Engineer: What surface does this nanobody cover on its target, a DUF1814-containing protein from Pseudomonadota?

Analyst: A patch of helices, short strands and connecting loops, with both hydrophobic and charged side chains. All the structures and effects we discuss are computed, with each predicted complex judged at its interface, and none is measured.

Engineer: The target sequence is: MAFRDTYRKQVALLVRVLPLIAEESCFALKGGTAINLFVRDMPRLSVAIDLTYAPVAPRAESLAAIDAAMKRIMARIQKAIPDAKINQAGSEGAITRLIVRQGGVQTKIEVTPVLRGCV

The starting nanobody is: QVQLVESGGGLVQAGGSLRLSCAASRRTDSFLRMAWFRQAPGKEREFVAKILWSYDYTTYGDSVKGRFTISRDKGKNTVYLQMDSLKPEDTAVYYCAAKDLFNLGPFGGGYNYWGQGTQVTVSS

Computed backbone of the complex, before any changes:
């Protein structure tokens, strides 16, 4: 099964990262469903964790909460997985994306701010 | 489908100790966390302890902090609850629960698998 080593490494990284994200109650999986893990004999492997910010709040307040939560997630990952490398990106002064790399595989964590202020 | 089987319950005097075990029926490579809950007669089920499966990060309910310790042995697919300084208030059925990567719901929500429970009775 050596030719499945990348898949096994990818699953292992997801299993290590997901609980650390789950500590942030303000995020939900986009669509409210499970992350899909796929290989060729199944649907495509997903290497991205797509989140939405669940609270209804003004844009500036939401972005500040997202930034704080993403910083906490990054700190937890760095403590739990010391050899991981983390790149961050964002908009309007808030971190909205983390790319976590370890052992030749990576996982993207991305938060889409959902604005409900027009209702 | 995963079966969780608890063991180690029984009758013990106040101040005593018990160690609960919960074995999963298959390999736990995809488990995100395991936890212990308890339910006394006439009360709602109460969170006791959880452990993140990939690393020994533990969280405890306030009523058991400092007295109970959750641990795991990944090679045996087993989670443990060491219960020290037991009190009559700890009398309950103790349930094991697990969350799996391949059966995710909302983050922070629930557990996919539950054991049938083991009785712990602490006498004065």

Numbering runs sequentially along each chain, with no antibody scheme. What about tryptophan in place of Ser54, in the binder's CDR2?

Analyst: The starting design has no dependable pose, so Ser54 has no contacts to cite. The edit is predicted to be helpful, and this design becomes the incumbent. Trp54 lies against target Val15 and Arg16, where its broad ring probably covers exposed helix surface.

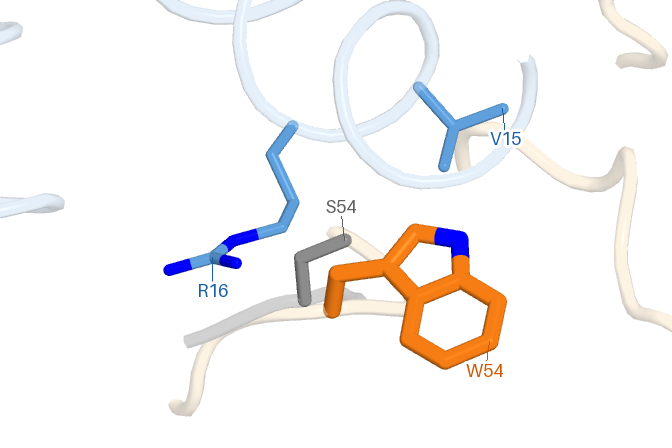
Tryptophan in place of binder Ser54 beside target Val15 and Arg16, with the old side chain gray, the new one orange and the target's residues blue. Throughout, dashed lines are the polar contacts of just the one model drawn; the discussion ignores those that don't recur across predictions.

Engineer: Next come alanine in place of Trp54, valine in place of Tyr55 and proline in place of CDR3's Phe107. Tyr55 meets target Arg16, Leu20 and Ala80, hydrogen-bonding to the Arg16 backbone. Phe107 touches target Leu18, Ile21, Ala22, Leu29 and Leu51.

Analyst: Together they are predicted to be harmless but no improvement, so the incumbent stays. Ala54 and Val55 keep their partners, minus the hydrogen bond, while Pro107 only grazes target Leu29. A new salt bridge from binder Lys50 to target Glu23 may offset the losses.

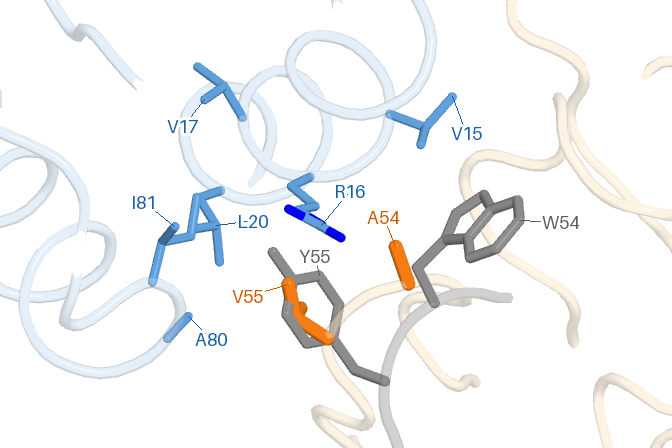
Alanine in place of Trp54 and valine in place of Tyr55, with target Val15, Arg16, Leu20 and Ala80.

Engineer: And arginine in place of Lys99, a CDR3 residue without a steady target contact?

Analyst: That is predicted to be harmful, and no reliable pose emerges. The charge is unchanged, and the contacts offer no explanation.

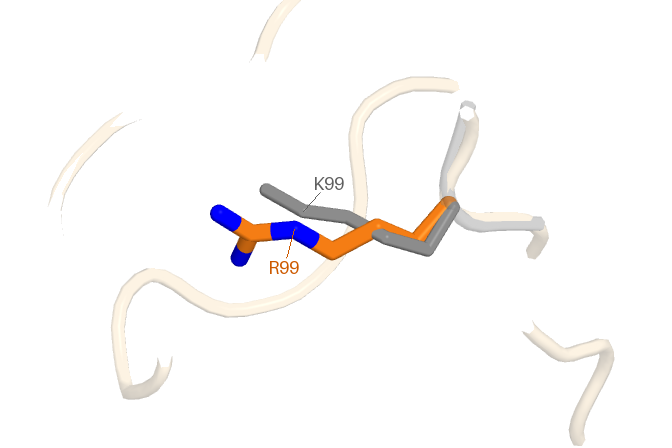
Arginine in place of Lys99, laid onto the earlier pose, with no target residue near enough to draw.

Engineer: Phe102 in CDR3 rests on target Ile35. How does leucine in place of Phe102 fare?

Analyst: It is a far poorer predicted binder, with no settled pose. Leucine is hydrophobic too, so the ring's reach or flat shape probably matters here.

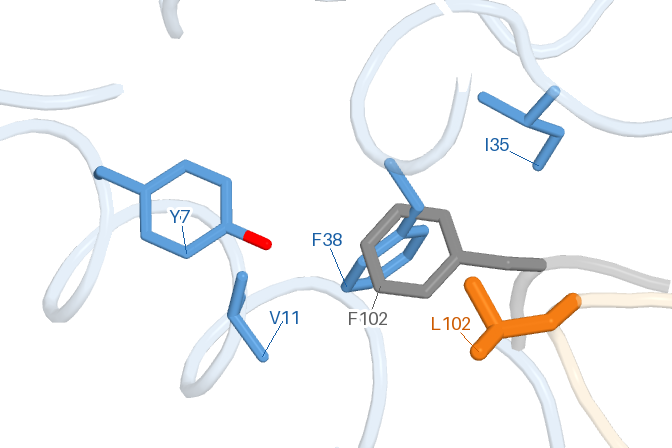
Leucine in place of Phe102, with target Tyr7, Val11, Ile35 and Phe38.

Engineer: Its neighbour Leu101 touches target Leu14 and Val15. What about isoleucine in place of Leu101?

Analyst: The edit is predicted to be neutral and is not kept. Ile101 also reaches target Val11, Leu18 and Leu37, but a similarly sized hydrophobic group seems to do much the same job.

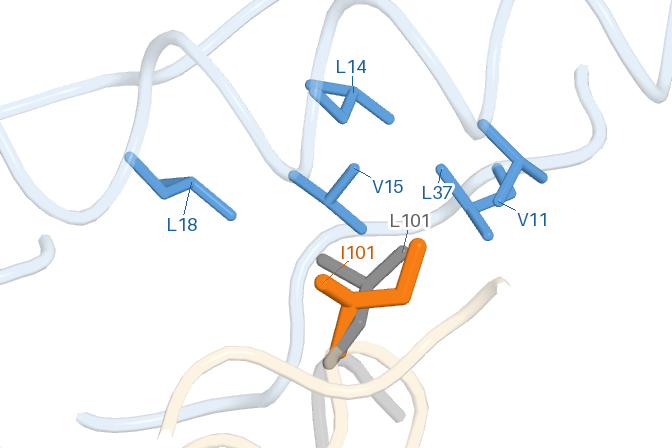
Isoleucine in place of Leu101, among target Val11, Leu14, Val15, Leu18 and Leu37.

Engineer: Now isoleucine in place of Tyr55, the residue on target Arg16, Leu20 and Ala80?

Analyst: This is predicted to stabilize the complex and is carried forward. Ile55 touches target Arg16 and Ala80 without the backbone hydrogen bond. Target Glu23 gains a salt bridge from binder Lys50 and contact with binder Tyr57, so the more compact side chain may let CDR2 settle closer.

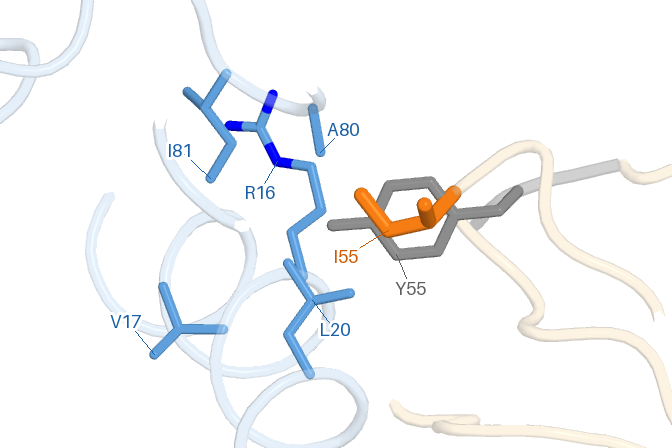
Isoleucine in place of Tyr55, with target Arg16, Leu20, Ala80 and Ile81.

Engineer: The next step combines asparagine in place of Asp29, tryptophan in place of Phe31 and phenylalanine in place of Leu52. In CDR1, Asp29 brushes target Val11 and Val15, and Phe31 brushes the latter. Leu52 in CDR2 sits on target Pro19.

Analyst: The set is predicted to be very harmful. Neither CDR1 replacement holds a contact, and Phe52 moves to target Leu20 and Glu23. Despite gains elsewhere, binder Trp54 loses target Arg16 and binder Ile55 loses target Ala80. Added bulk may displace CDR2, but no edit can be singled out.

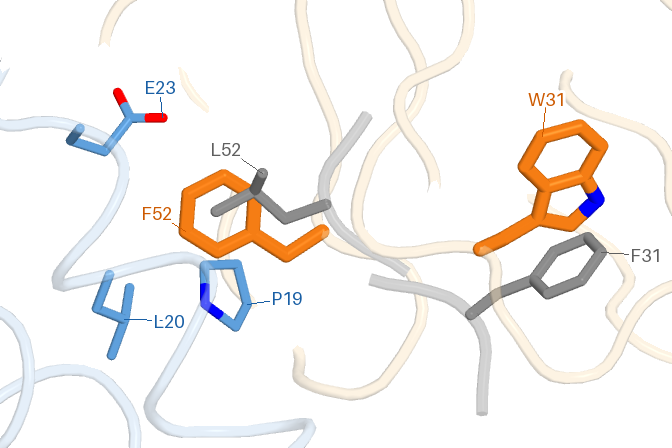
Phenylalanine in place of Leu52 and tryptophan in place of Phe31, with target Pro19, Leu20 and Glu23.

Engineer: Leu101 now meets target Val11, Leu14 and Val15. What does methionine in place of Leu101 do?

Analyst: It is predicted to destabilize the complex greatly. Met101 touches target Val15 and Phe38, and binder Phe107 gains a backbone hydrogen bond to target Phe27. But binder Leu32, Trp54 and Phe102 lose target Val15, Arg16 and Leu37 respectively. With these neighbours, the longer chain may pull the fit askew.

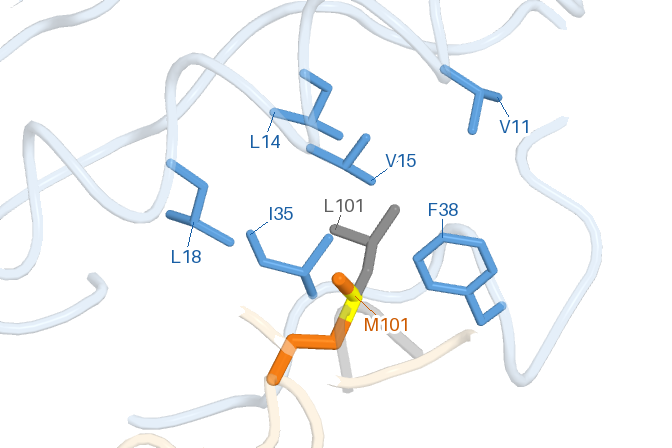
Methionine in place of Leu101, with target Val11, Leu14, Val15 and Phe38.

Engineer: What about leucine in place of Trp54, which covers target Val15 and Arg16?

Analyst: The result is a much poorer predicted binder that finds no dependable pose. Leucine may fit the helix face badly, though size cannot be the whole story, since alanine is tolerated alongside other edits.

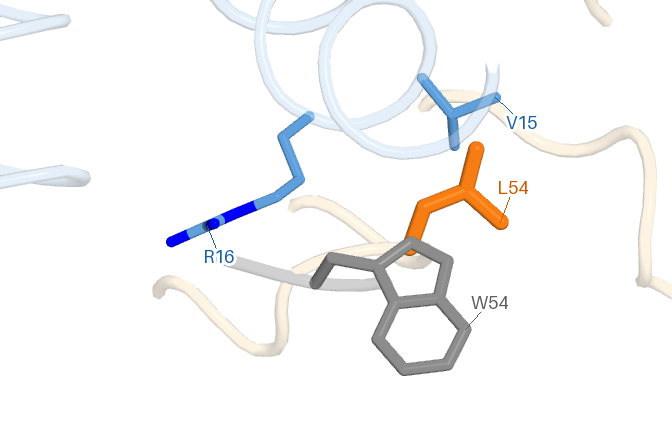
Leucine in place of Trp54, beside target Val15 and Arg16.

Engineer: Take phenylalanine in place of Trp54, isoleucine in place of Leu104 and isoleucine in place of Gly105. In CDR3, Leu104 touches target Leu29, Thr33 and Ile35, and Gly105 skims Thr33.

Analyst: These are predicted to be strongly harmful, leaving the pose uncertain. Adjacent beta-branched residues might strain the loop, but the change at 54 could equally be responsible.

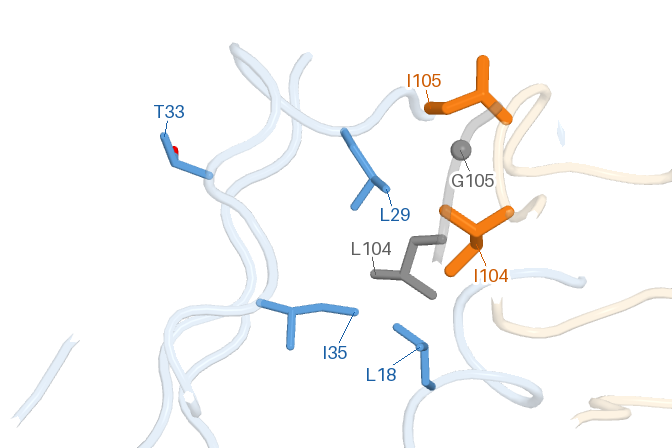
Isoleucine in place of both Leu104 and Gly105, with target Leu18, Leu29, Thr33 and Ile35.

Engineer: And leucine in place of Gly105 alone, at that light contact with target Thr33?

Analyst: That gives a better predicted binder and a new incumbent. Leu105 reaches target Leu29, and binder Phe107 picks up target Leu51. The added side chain probably buries more of these hydrophobic strand residues.

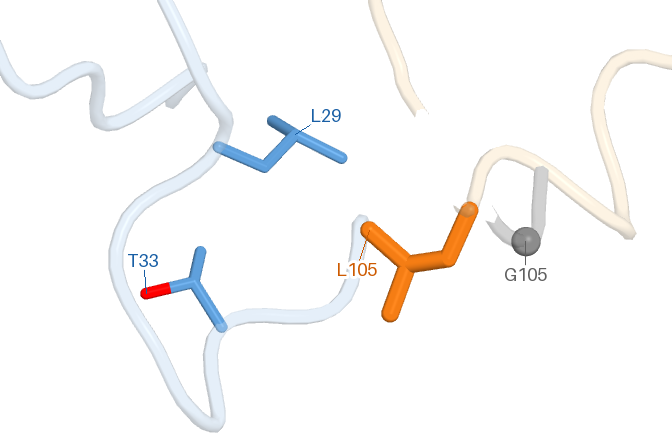
Leucine in place of Gly105, with target Leu29 and Thr33.

Engineer: Next door, Pro106 makes no lasting target contact. What about tyrosine in place of Pro106?

Analyst: The edit is predicted to destabilize the complex severely. Tyr106 finds no partner either, while binder Leu104 loses target Leu18 and binder Leu105 loses target Leu29. Proline's restricted backbone likely holds its neighbours in position.

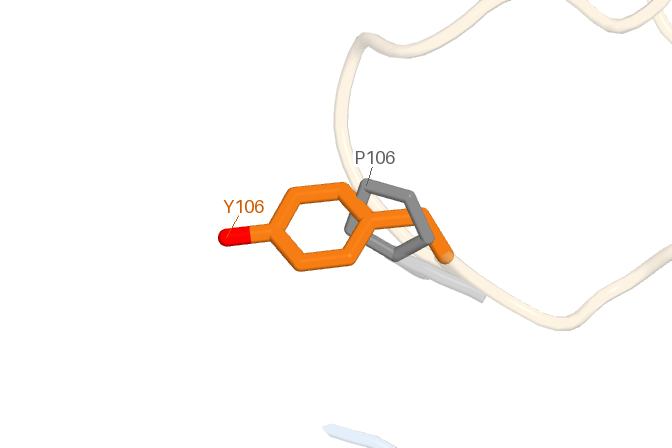
Tyrosine in place of Pro106, with no target residue close enough to show.

Engineer: In CDR1, Leu32 lies on target Val15, Leu18 and Pro19. How about valine in place of Leu32?

Analyst: It is predicted to be very harmful. Val32 keeps target Val15 and Pro19 but misses Leu18, and binder Leu105 comes off target Leu29. Valine appears too short for this spot.

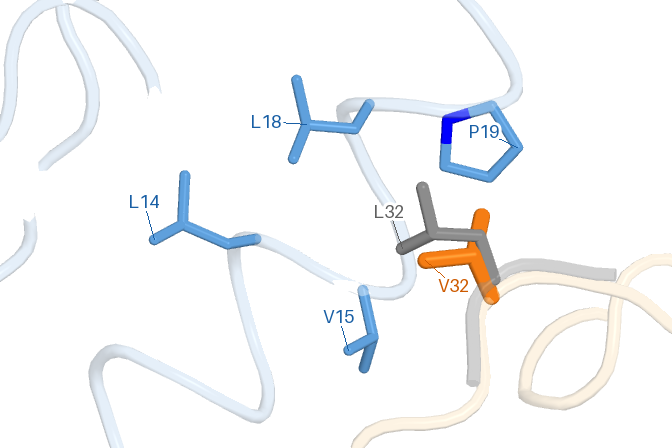
Valine in place of Leu32, with target Val15, Leu18 and Pro19.

Engineer: Now alanine in place of Leu52, glycine in place of Leu105 and tyrosine in place of Pro106. Leu52 touches target Pro19, Leu105 touches target Leu29, and Pro106 has no steady partner.

Analyst: This is a far poorer predicted binder. Ala52 stays on target Pro19, and CDR2 gains target Leu20, Arg76 and Ile81, but Gly105 and Tyr106 hold no contacts, and binder Leu104 loses target Leu18. Tyr106 is a likely culprit, given its effect alone.

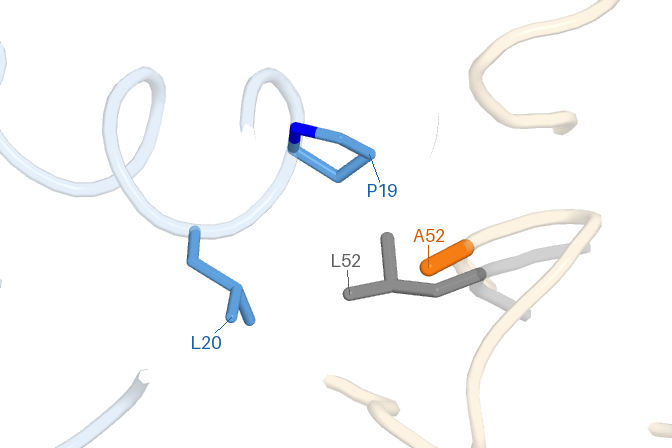
Alanine in place of Leu52, with target Pro19 and Leu20.

Engineer: Suppose alanine in place of Leu52 and glycine in place of Leu105 come with methionine in place of Leu101, which touches target Val11, Leu14 and Val15?

Analyst: The combination is predicted to stabilize the complex and becomes the incumbent. The pose shifts. Ala52 keeps target Pro19, Met101 meets target Val15, Leu18 and Phe38, and Gly105 grazes target Ala28 and Gly32. Binder Arg33 gains a salt bridge to target Glu23, and binder Ile55 and Tyr57 reach target Ile81 and Leu20, although binder Trp54 loses target Arg16. Since methionine alone is predicted to be harmful, the smaller residues may allow a pose that suits it. The credit belongs to the set.

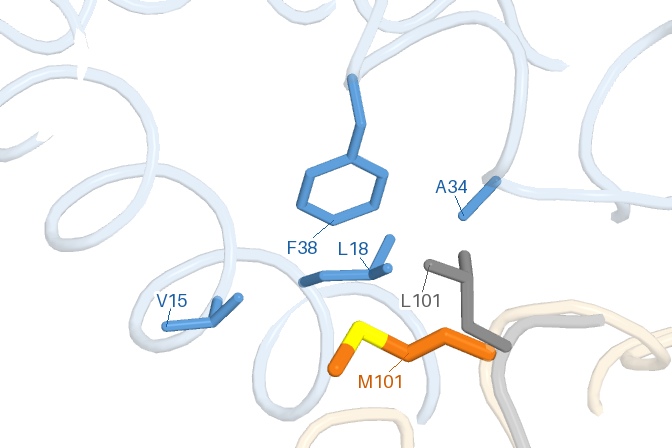
Methionine in place of Leu101, with the old binder laid onto the new pose, beside target Val15, Leu18, Ala34 and Phe38.

Engineer: Then valine in place of Leu32, tyrosine in place of Lys50 and leucine in place of Pro106? Leu32 touches target Leu18 and Pro19, Lys50 in CDR2 pairs with target Glu23, and Pro106 skims target Phe27 and Ala28.

Analyst: They are predicted to destabilize the complex greatly, and no trustworthy pose remains. A shorter side chain, a lost charge and a looser loop could each contribute.

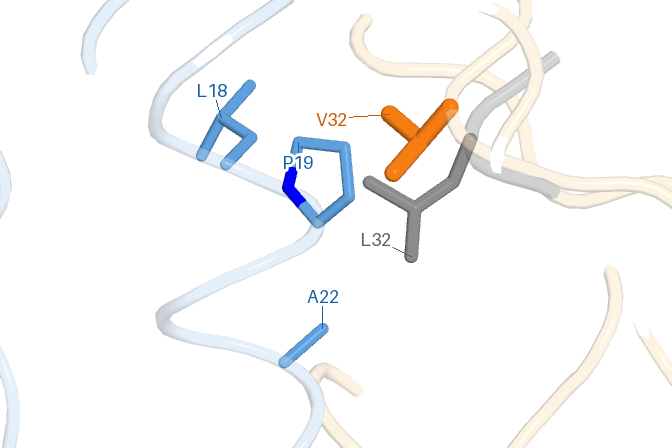
Valine in place of Leu32, with target Leu18, Pro19 and Ala22.

Engineer: Trp54 now rests only on target Val15. What about isoleucine in place of Trp54?

Analyst: That is predicted to be highly harmful. Ile54 still touches target Val15, and binder Arg33 gains a hydrogen bond to the backbone of target Ala22. However, binder Tyr57 loses its contact with target Glu23 and its hydrogen bond to target Arg76. The residue at 54 may influence how the rest of CDR2 sits.

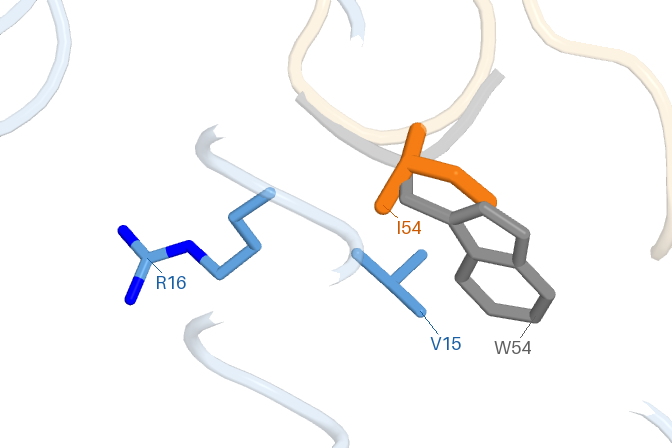
Isoleucine in place of Trp54, beside target Val15 and Arg16.

Engineer: Consider glutamate in place of Ile55, serine in place of Asn103 and isoleucine in place of Leu104. Ile55 contacts target Arg16, Leu20, Ala80 and Ile81, Asn103 in CDR3 has no steady partner, and Leu104 touches target Leu29.

Analyst: This is a much poorer predicted binder, without a reliable pose. Burying a charge in that mostly hydrophobic site may be costly even with target Arg16 nearby, though the other edits could share the blame.

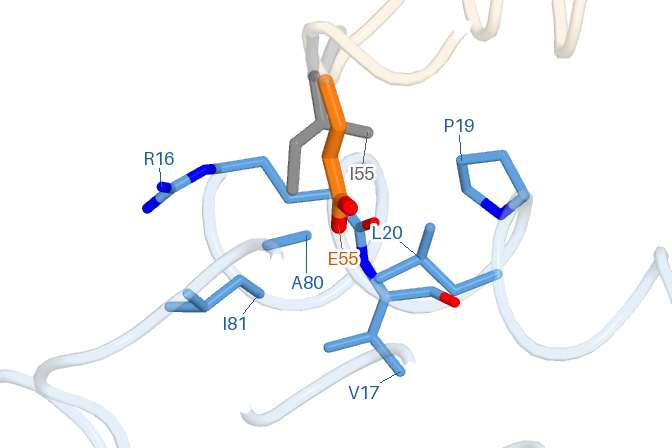
Glutamate in place of Ile55, laid onto the earlier pose, with target Arg16, Leu20, Ala80 and Ile81.

Engineer: Which design comes out best overall?

Analyst: The one carrying Ala52, Trp54, Ile55 and Met101, with Gly105 restored. It is a far better predicted binder than the start, and its modelled interface is well defined.

Its sequence is: QVQLVESGGGLVQAGGSLRLSCAASRRTDSFLRMAWFRQAPGKEREFVAKIAWWIDYTTYGDSVKGRFTISRDKGKNTVYLQMDSLKPEDTAVYYCAAKDMFNLGPFGGGYNYWGQGTQVTVSS

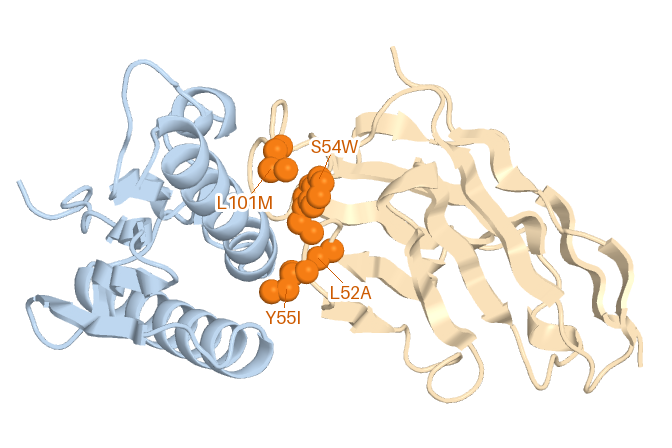
The whole final complex, with the target pale blue, the binder pale orange and side chains that differ from the start as orange spheres.

Engineer: So what does this target want from a binder?

Analyst: The predictions favor broad hydrophobic cover. On the helix spanning target Val15 to Leu20, that means binder Leu32, Trp54 and Met101, the last together with small residues at 52 and 105. Binder Ile55 bridges toward target Ala80 and Ile81. In CDR3, aromatic Phe102 covers target Ala34, Ile35 and Phe38, while Leu104 and Phe107 cover the strands around target Leu29. Phe107 also makes a backbone hydrogen bond with target Phe27, though a variant lacking its ring is tolerated in an earlier design.

On the polar side, the favored design pairs positively charged binder Arg33 and Lys50 with target Glu23, and binder Tyr57 hydrogen-bonds to target Arg76. The predictions argue against shortening binder Leu32, putting leucine at 102, leucine or isoleucine at 54 or arginine at 99, and replacing Pro106, which seems to shape the loop while hardly touching the target.